# Substitutions in an antibody Fv against a DUF6883 protein

The starting Fv was modelled with both chains against a DUF6883 domain-containing protein from Methylobacterium. All structures were computed, and each outcome reflects how a prediction model rated the interface, with nothing measured.

Target: MRPGFDGRPDLVIPFPKLTHYLLHDQGAAPSKAKFFIGHGFDRRVPIVLAQALWRQASPENYQSVRIVPFGRNLVFEGPILTPHGTAPIILSVWHAPHDDPRHVARFVTAYPS

Starting design: VH: EVTLKESGPALVKPTQTLTLTCTFSGFSLSTSRFIVGWIRQPPGKALEWLANIFSDDEKFYNPSLKNRLTISKDTSKNQVVLTMTNMDPVDTATYYCARGSYSGAHVWGQGTMVTVSS VL: DIQMTQSPSSLSASVGDRVTITCLASEDINDFLAWYQQKPGKAPKLLIYAADNLQSGVPSRFSGSGSGTDYTLTISSLQPEDFATYYCQQINIFPLTFGGGTKVEIK

The two are predicted to dock like this:
Amino acid sequence: MRPGFDGRPDLVIPFPKLTHYLLHDQGAAPSKAKFFIGHGFDRRVPIVLAQALWRQASPENYQSVRIVPFGRNLVFEGPILTPHGTAPIILSVWHAPHDDPRHVARFVTAYPS
Amino acid sequence: EVTLKESGPALVKPTQTLTLTCTFSGFSLSTSRFIVGWIRQPPGKALEWLANIFSDDEKFYNPSLKNRLTISKDTSKNQVVLTMTNMDPVDTATYYCARGSYSGAHVWGQGTMVTVSS
Amino acid sequence: DIQMTQSPSSLSASVGDRVTITCLASEDINDFLAWYQQKPGKAPKLLIYAADNLQSGVPSRFSGSGSGTDYTLTISSLQPEDFATYYCQQINIFPLTFGGGTKVEIK
């Protein structure tokens, strides 16, 4: 485990971050969406990407923690297992608010490294 | 109800050091997790972020103000303090303190006007 | 640093109008965007947090939308008390940065 890692918090993914962002190639991040769709993730079944991201954000993939304006961002770098059977290396970013004692981090973004 | 109030001099001469204090009511800095920031606004202009301090004493500053800023907390007095060195007439502004959370800066002081002139 | 480009810088509108204000971030800010209302002589007031969440006590005619780099504040039916200056702020990374503001004036 890298320095500064205090064990993995409970991870939460708001499903609109998948359906309206990472799996929406006409949305706010079309290049990220094309990456995930191109590896076989499907907007109609977002739970598949959610489970893949959750597994990718494991202690062995922990890269860093970054202090941000209202909390901390946990960064995980490592392979994501895809429906096509590929395992591309990605970064995933998860936000833990400073003033929330629940030890929970919410999904922010993910992209190929 | 949480309230914040800025205090400090209304008039500062060029090159002097400004010290501003933000005093909290309805909220204890010694027992609570918090994020407190300072923001300024020159007359008729946009808001500009200056600094944040976290309850665990992590501190962040606007890099455009180089090394002119120092933020600190005094939990026994329930205060956060901002110091800004080498004041110049362009630093004339209303200075606000604000308490931040996941939801942004949701509690603001009323602001204190600081004029910098000879 | 993330630059926030807010438009328009000012607009004139009548009571009852739909008003739309936009903010463009120079890079993806991941919905970490706040909107503030400021009336003359007063401190800013938080309206919207996390791009589309209405702060407690804010009238439902205010709404936020957008993602990535493009964000919008909408007032569905402008009221007399809504004539003010509006600011966006990205809260994704340091340094915190504000848009230049949008002054909404009576027509």

Numbering runs sequentially along each chain. VH Arg33, Phe34, Ile35, Phe54 and Ser55 surrounded His98 on a target loop, while VH Phe54, Glu58 and Phe60 covered target Ile67. VL Ile91, Phe94 and Leu96 lay along target Val68, Pro69 and Phe70, and VL Asp28, Asn30 and Phe32 reached target Tyr21, Lys32, His95 and Val108. This design was the first baseline.

## VH isoleucine 35 to arginine, VH serine 55 to aspartate, VL phenylalanine 32 to arginine

This variant ranked far worse and could not be placed reliably. In the baseline, VH Ile35 touched target Phe70 and His98, VH Ser55 hydrogen-bonded to that histidine, and VL Phe32 covered target His95 and Val108. Burying new charges there was probably costly.

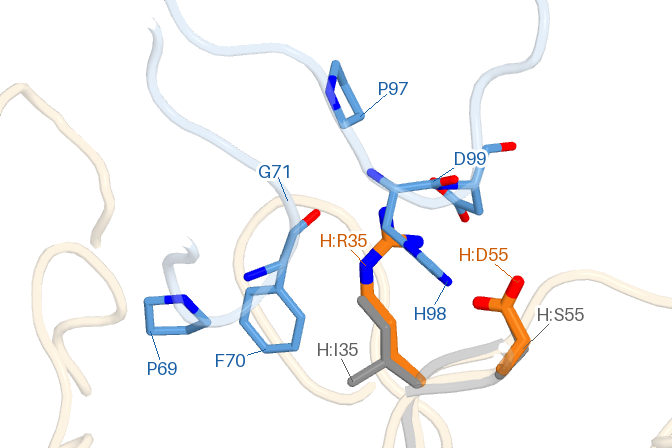
Substitutions to VH Arg35 and Asp55 are overlaid on the baseline pose, with old side chains gray, new ones orange, and target residues, including Phe70 and His98, blue. Each close-up shows one of several predicted models, with close polar atoms joined by dashes; the text goes by what most predictions agree on, which may be fewer bonds.

## VH phenylalanine 54 to asparagine, serine 55 to tyrosine, phenylalanine 60 to tyrosine

Predicted affinity decreased sharply, leaving no dependable pose. Both phenylalanines had rested on target Ile67, and VH Phe54 and Ser55 had met target His98. Removing one ring and adding another next door may have spoiled that fit.

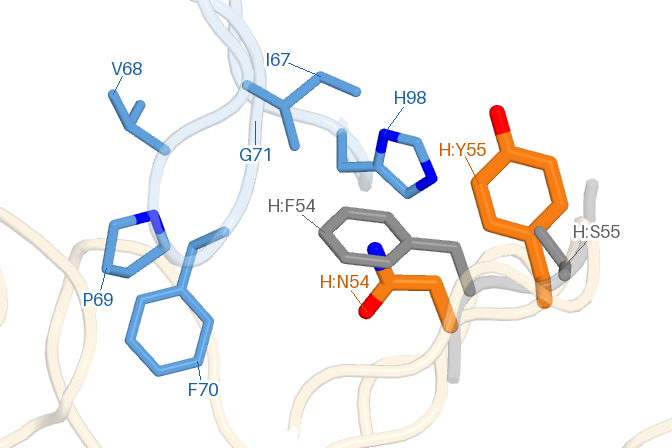
Substitutions to VH Asn54 and Tyr55 appear beside target Ile67 and His98.

## VH isoleucine 35 to methionine, tyrosine 102 to tryptophan

The pair came out far behind in the prediction. VH Ile35 had contacted target Phe70 and His98, and VH Tyr102 had leaned against target His95 and Pro97. Longer or bulkier replacements may not have fitted, though the pose was too uncertain to tell.

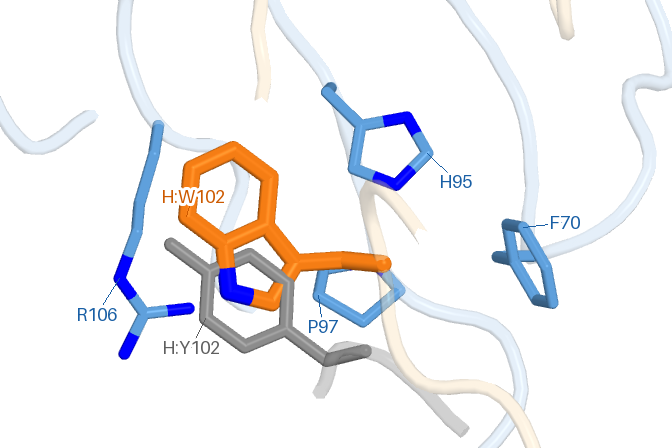
The substitution to VH Trp102 is shown with target His95 and Pro97.

## VL isoleucine 91 to threonine

Threonine ranked better and entered the baseline. It kept the contact with target Phe70, while the VH Tyr102 backbone gained a hydrogen bond to target Asp99. Branched like isoleucine but smaller and more polar, threonine may have let neighbouring loops settle more comfortably.

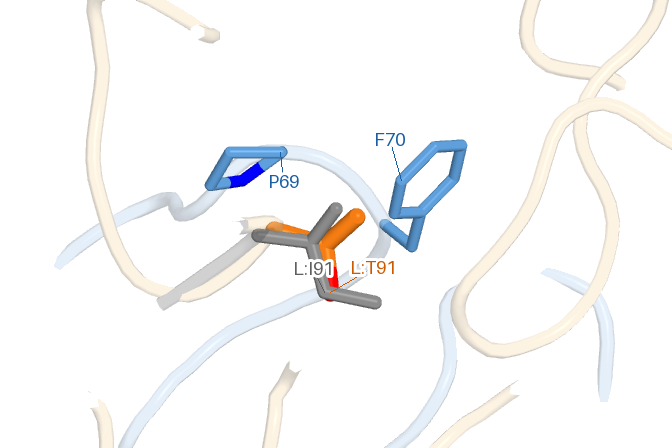
The substitution to VL Thr91 appears beside target Pro69 and Phe70.

## VH isoleucine 35 to histidine

This substitution was expected to hurt considerably. VH His35 still met target Phe70 but no longer target His98. Elsewhere, VH Asn52 lost a hydrogen bond to the target Pro69 backbone, VH Asp56 its salt bridge with target Arg72, and VH Glu58 its contact with target Ile67. The flat, polar ring seemed to disturb neighbouring CDR-H2.

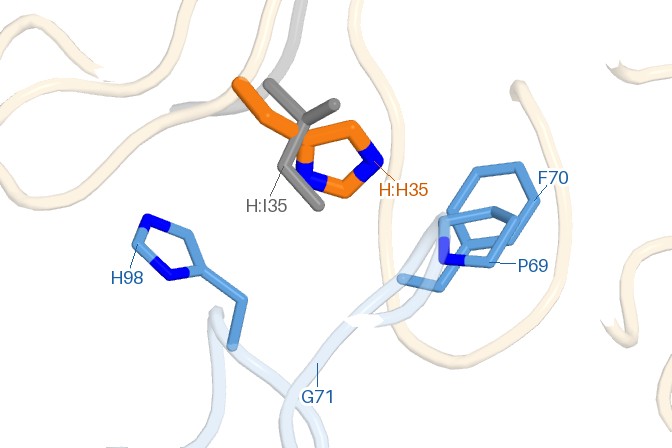
The substitution to VH His35 is shown with target Phe70 and His98.

## VH serine 103 to isoleucine

The variant was inferior by the score. Serine had grazed target Phe70, whereas isoleucine found no consistent partner, apparently adding hydrophobic bulk without useful packing.

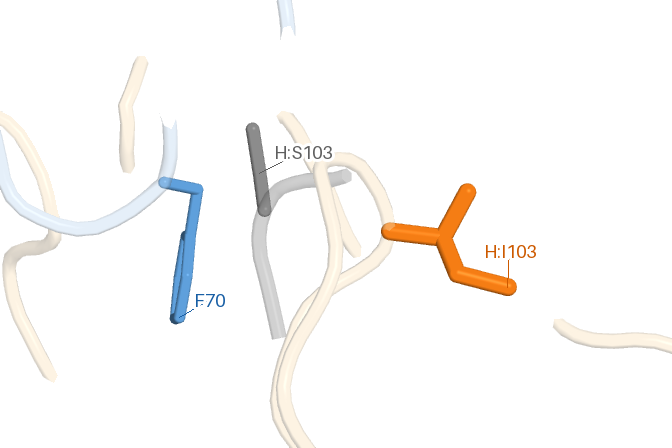
The substitution to VH Ile103 is drawn with target Phe70.

## VH phenylalanine 54 to leucine

Leucine ranked far worse. It retained contact with target His98 but not Ile67, suggesting that the broader ring was needed to span both. VH Glu58 also left target Ile67, and hydrogen bonds from VH Asn52 and Tyr102 to target Pro69 and Asp99, respectively, disappeared.

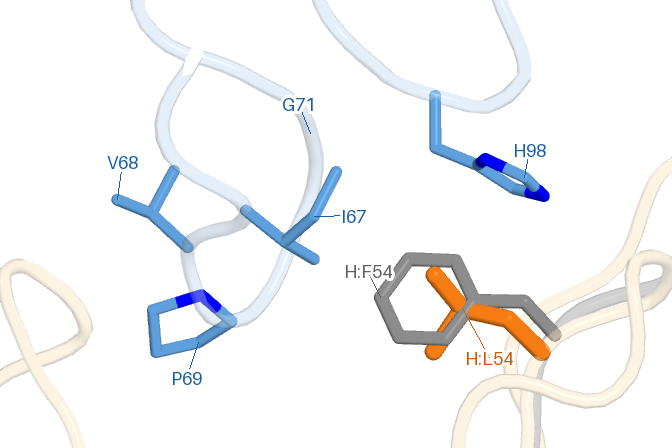
The substitution to VH Leu54 appears with target Ile67 and His98.

## VH aspartate 56 to tyrosine, VL phenylalanine 94 to arginine

Predicted affinity fell steeply, and no trustworthy pose emerged. The pair removed both the carboxylate that had paired with target Arg72 and the ring that had covered target Val68 and Pro69. Either loss could have mattered.

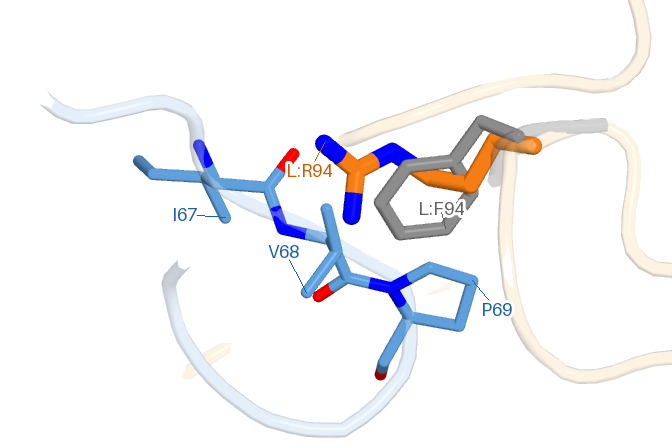
The substitution to VL Arg94 is overlaid on the baseline pose near target Val68 and Pro69.

## VH serine 101 to glycine, VL isoleucine 93 to glutamate

This variant came out ahead in the prediction, and both substitutions were carried forward. VH Ser101 had hydrogen-bonded to target Asp99; glycine only brushed that residue and target Phe70. VL Glu93, like isoleucine, scarcely reached target Pro69. The VH Tyr102 backbone bond to target Asp99 also vanished, so the contacts did not explain the gain.

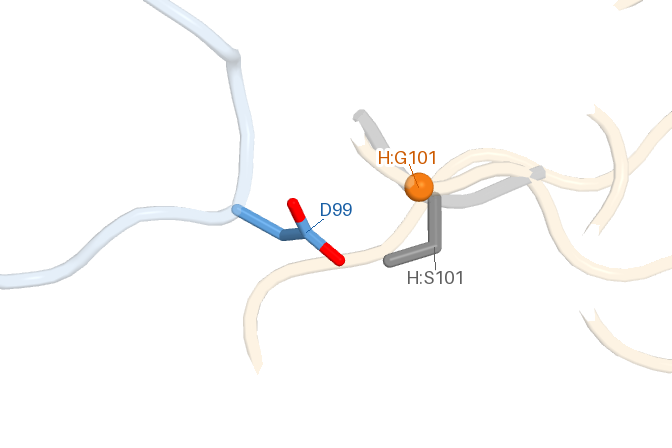
The substitution to VH Gly101 is shown beside target Asp99.

## VL aspartate 31 to tyrosine

Tyrosine ranked worse. A salt bridge with target Lys17 gave way to packing against helical target residues Lys17 and Tyr21, and VL Asn30 gained contact with target Thr109. The added packing apparently did not repay the lost charge pairing.

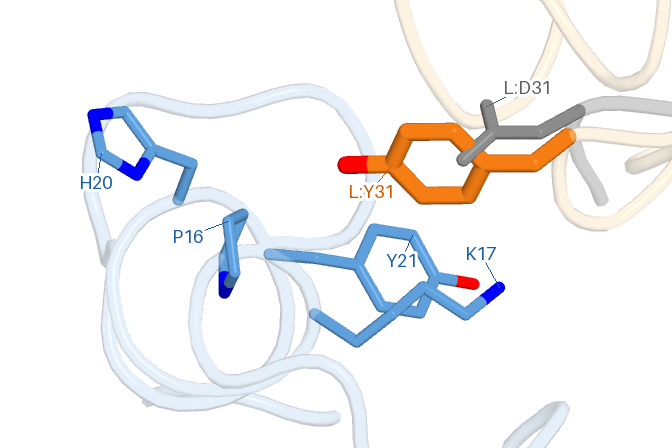
The substitution to VL Tyr31 appears with target Lys17 and Tyr21.

## VH phenylalanine 60 to threonine, VH serine 103 to tryptophan, VL threonine 91 to isoleucine

By the score, this combination was far inferior. VH Thr60 lost the ring's contact with target Ile67, VH Trp103 met target His95 instead of skimming Phe70, and VL Ile91 stayed against target Phe70. VH Tyr102 gained packing against target Asp99 and Asp100, but VH Arg33 lost a hydrogen bond to target His98. Undoing the favorable threonine probably contributed, though its share was not isolated here.

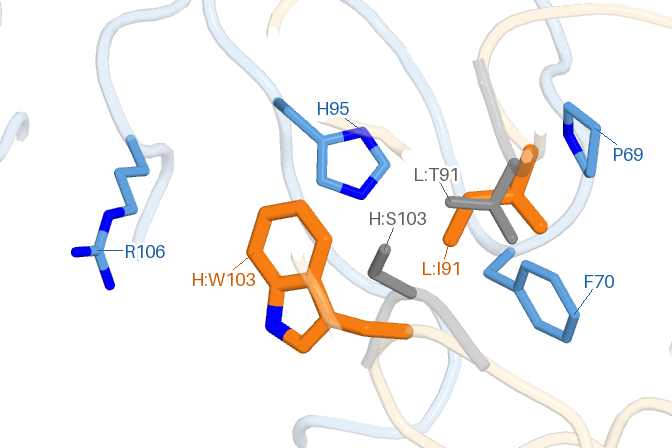
Substitutions to VL Ile91 and VH Trp103 are drawn with target Phe70 and His95.

## VL asparagine 30 to leucine, leucine 96 to tryptophan

The prediction put this pair far behind, without a reliable placement. VL Asn30 had touched target Val108, and VL Leu96 had fitted against target Pro69 and Phe70, where tryptophan may have been too large.

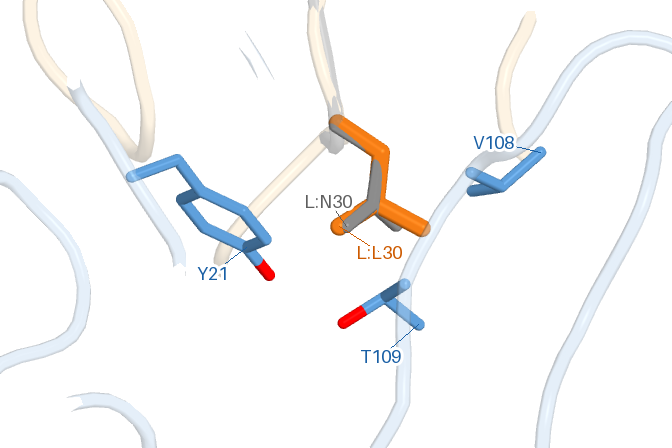
The substitution to VL Leu30 is overlaid on the baseline pose near target Tyr21 and Val108.

## VH serine 55 to alanine, VH glycine 101 to asparagine, VL asparagine 30 to methionine

Together these were expected to hurt badly. Lacking a hydroxyl, VH Ala55 lost the hydrogen bond to target His98. VH Asn101 remained marginal against target Phe70 and Asp99, and VL Met30 traded packing against target Val108 for glancing contact with it and Thr109. VH Phe54 and Glu58 also slipped off target Ile67, suggesting a wider shift.

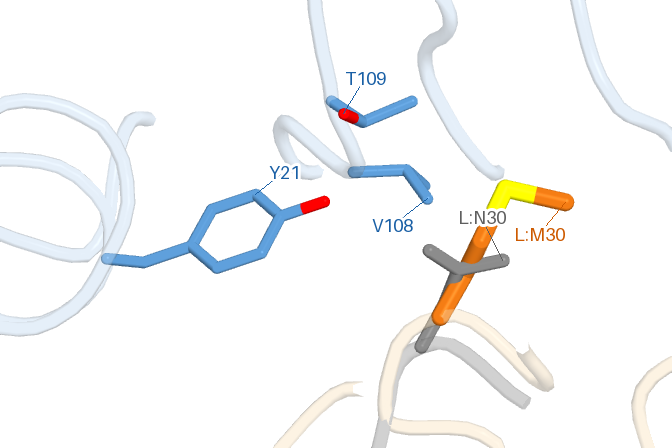
The substitution to VL Met30 appears beside target Val108 and Thr109.

## VH arginine 33 to asparagine, VL phenylalanine 32 to tryptophan

Predicted affinity decreased. Arginine had packed against target His98 and hydrogen-bonded to its backbone and side chain; the shorter asparagine kept only the contact with target Asp99. VL Trp32 held target His95 but lost Val108. Either change could explain the decline.

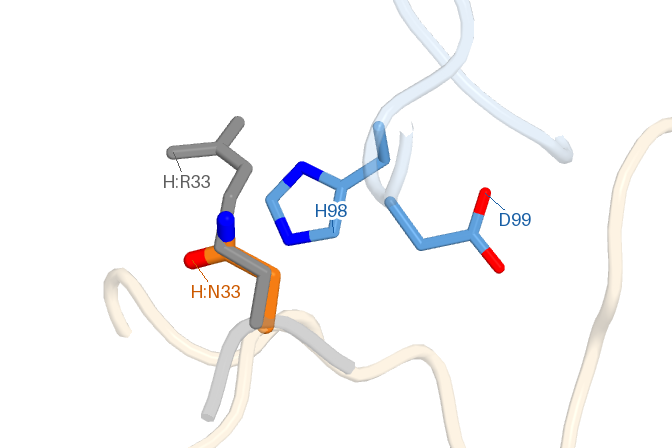
The substitution to VH Asn33 is shown with target His98 and Asp99.

## VH aspartate 56 to glutamate, VH alanine 105 to phenylalanine, VL asparagine 92 to phenylalanine

This variant ranked better and became the baseline. VH Glu56 exchanged the salt bridge with target Arg72 for a hydrogen bond to target His98, which lost its bonds to VH Ser55 and the VH Phe34 backbone. VH Phe105 packed against target Phe70, which alanine had hardly reached. VL Phe92 extended light contact with target Val68 and Pro69 to Asn73 and Val108, and VL Asn30 gained a hydrogen bond to target Tyr21. Fuller hydrophobic coverage plausibly helped, but no substitution was tested alone.

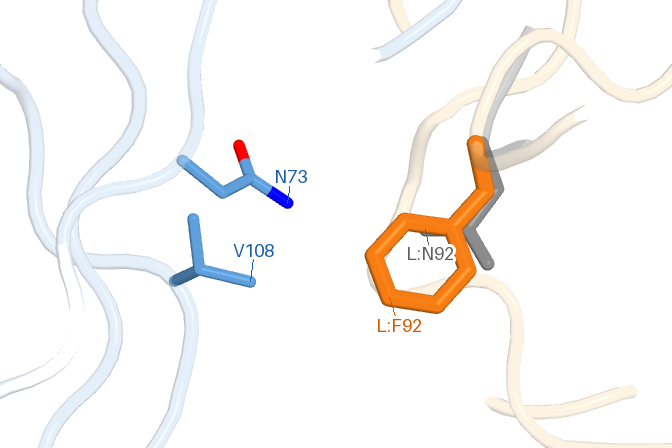
The substitution to VL Phe92 appears with target Asn73 and Val108.

## The final design and what the target wants

The best design carried VH Glu56, Gly101 and Phe105 with VL Thr91, Phe92 and Glu93. It ranked far better than the start, with a confidently predicted interface.

Final design: VH: EVTLKESGPALVKPTQTLTLTCTFSGFSLSTSRFIVGWIRQPPGKALEWLANIFSEDEKFYNPSLKNRLTISKDTSKNQVVLTMTNMDPVDTATYYCARGGYSGFHVWGQGTMVTVSS VL: DIQMTQSPSSLSASVGDRVTITCLASEDINDFLAWYQQKPGKAPKLLIYAADNLQSGVPSRFSGSGSGTDYTLTISSLQPEDFATYYCQQTFEFPLTFGGGTKVEIK

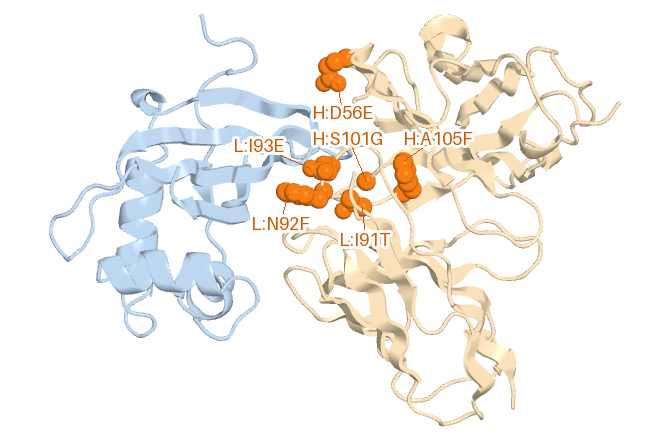
The final complex shows the target in pale blue, the Fv in pale orange, and substituted side chains as orange spheres.

The predictions favored enclosing target His98 with hydrogen-bonding partners, VH Arg33 and Glu56, and hydrophobic walls, VH Ile35 and Phe54. Along target Ile67 to Phe70, they favored aromatic rings at VH 54, 60 and 105 and VL 94, supported by compact VL Thr91, aliphatic VL Leu96 and a hydrogen bond from VH Asn52. In CDR-L1, the preferred design kept polar VL Asp28 and Asn30 against target Tyr21, an acid at VL 31, and VL Phe32 across target His95 and Val108.

Single substitutions argued most clearly against histidine at VH 35 and leucine at VH 54, and less strongly against isoleucine at VH 103 or VL 91 and tyrosine at VL 31. Arginine in hydrophobic positions and added tryptophans also looked best avoided, although these appeared only in combinations.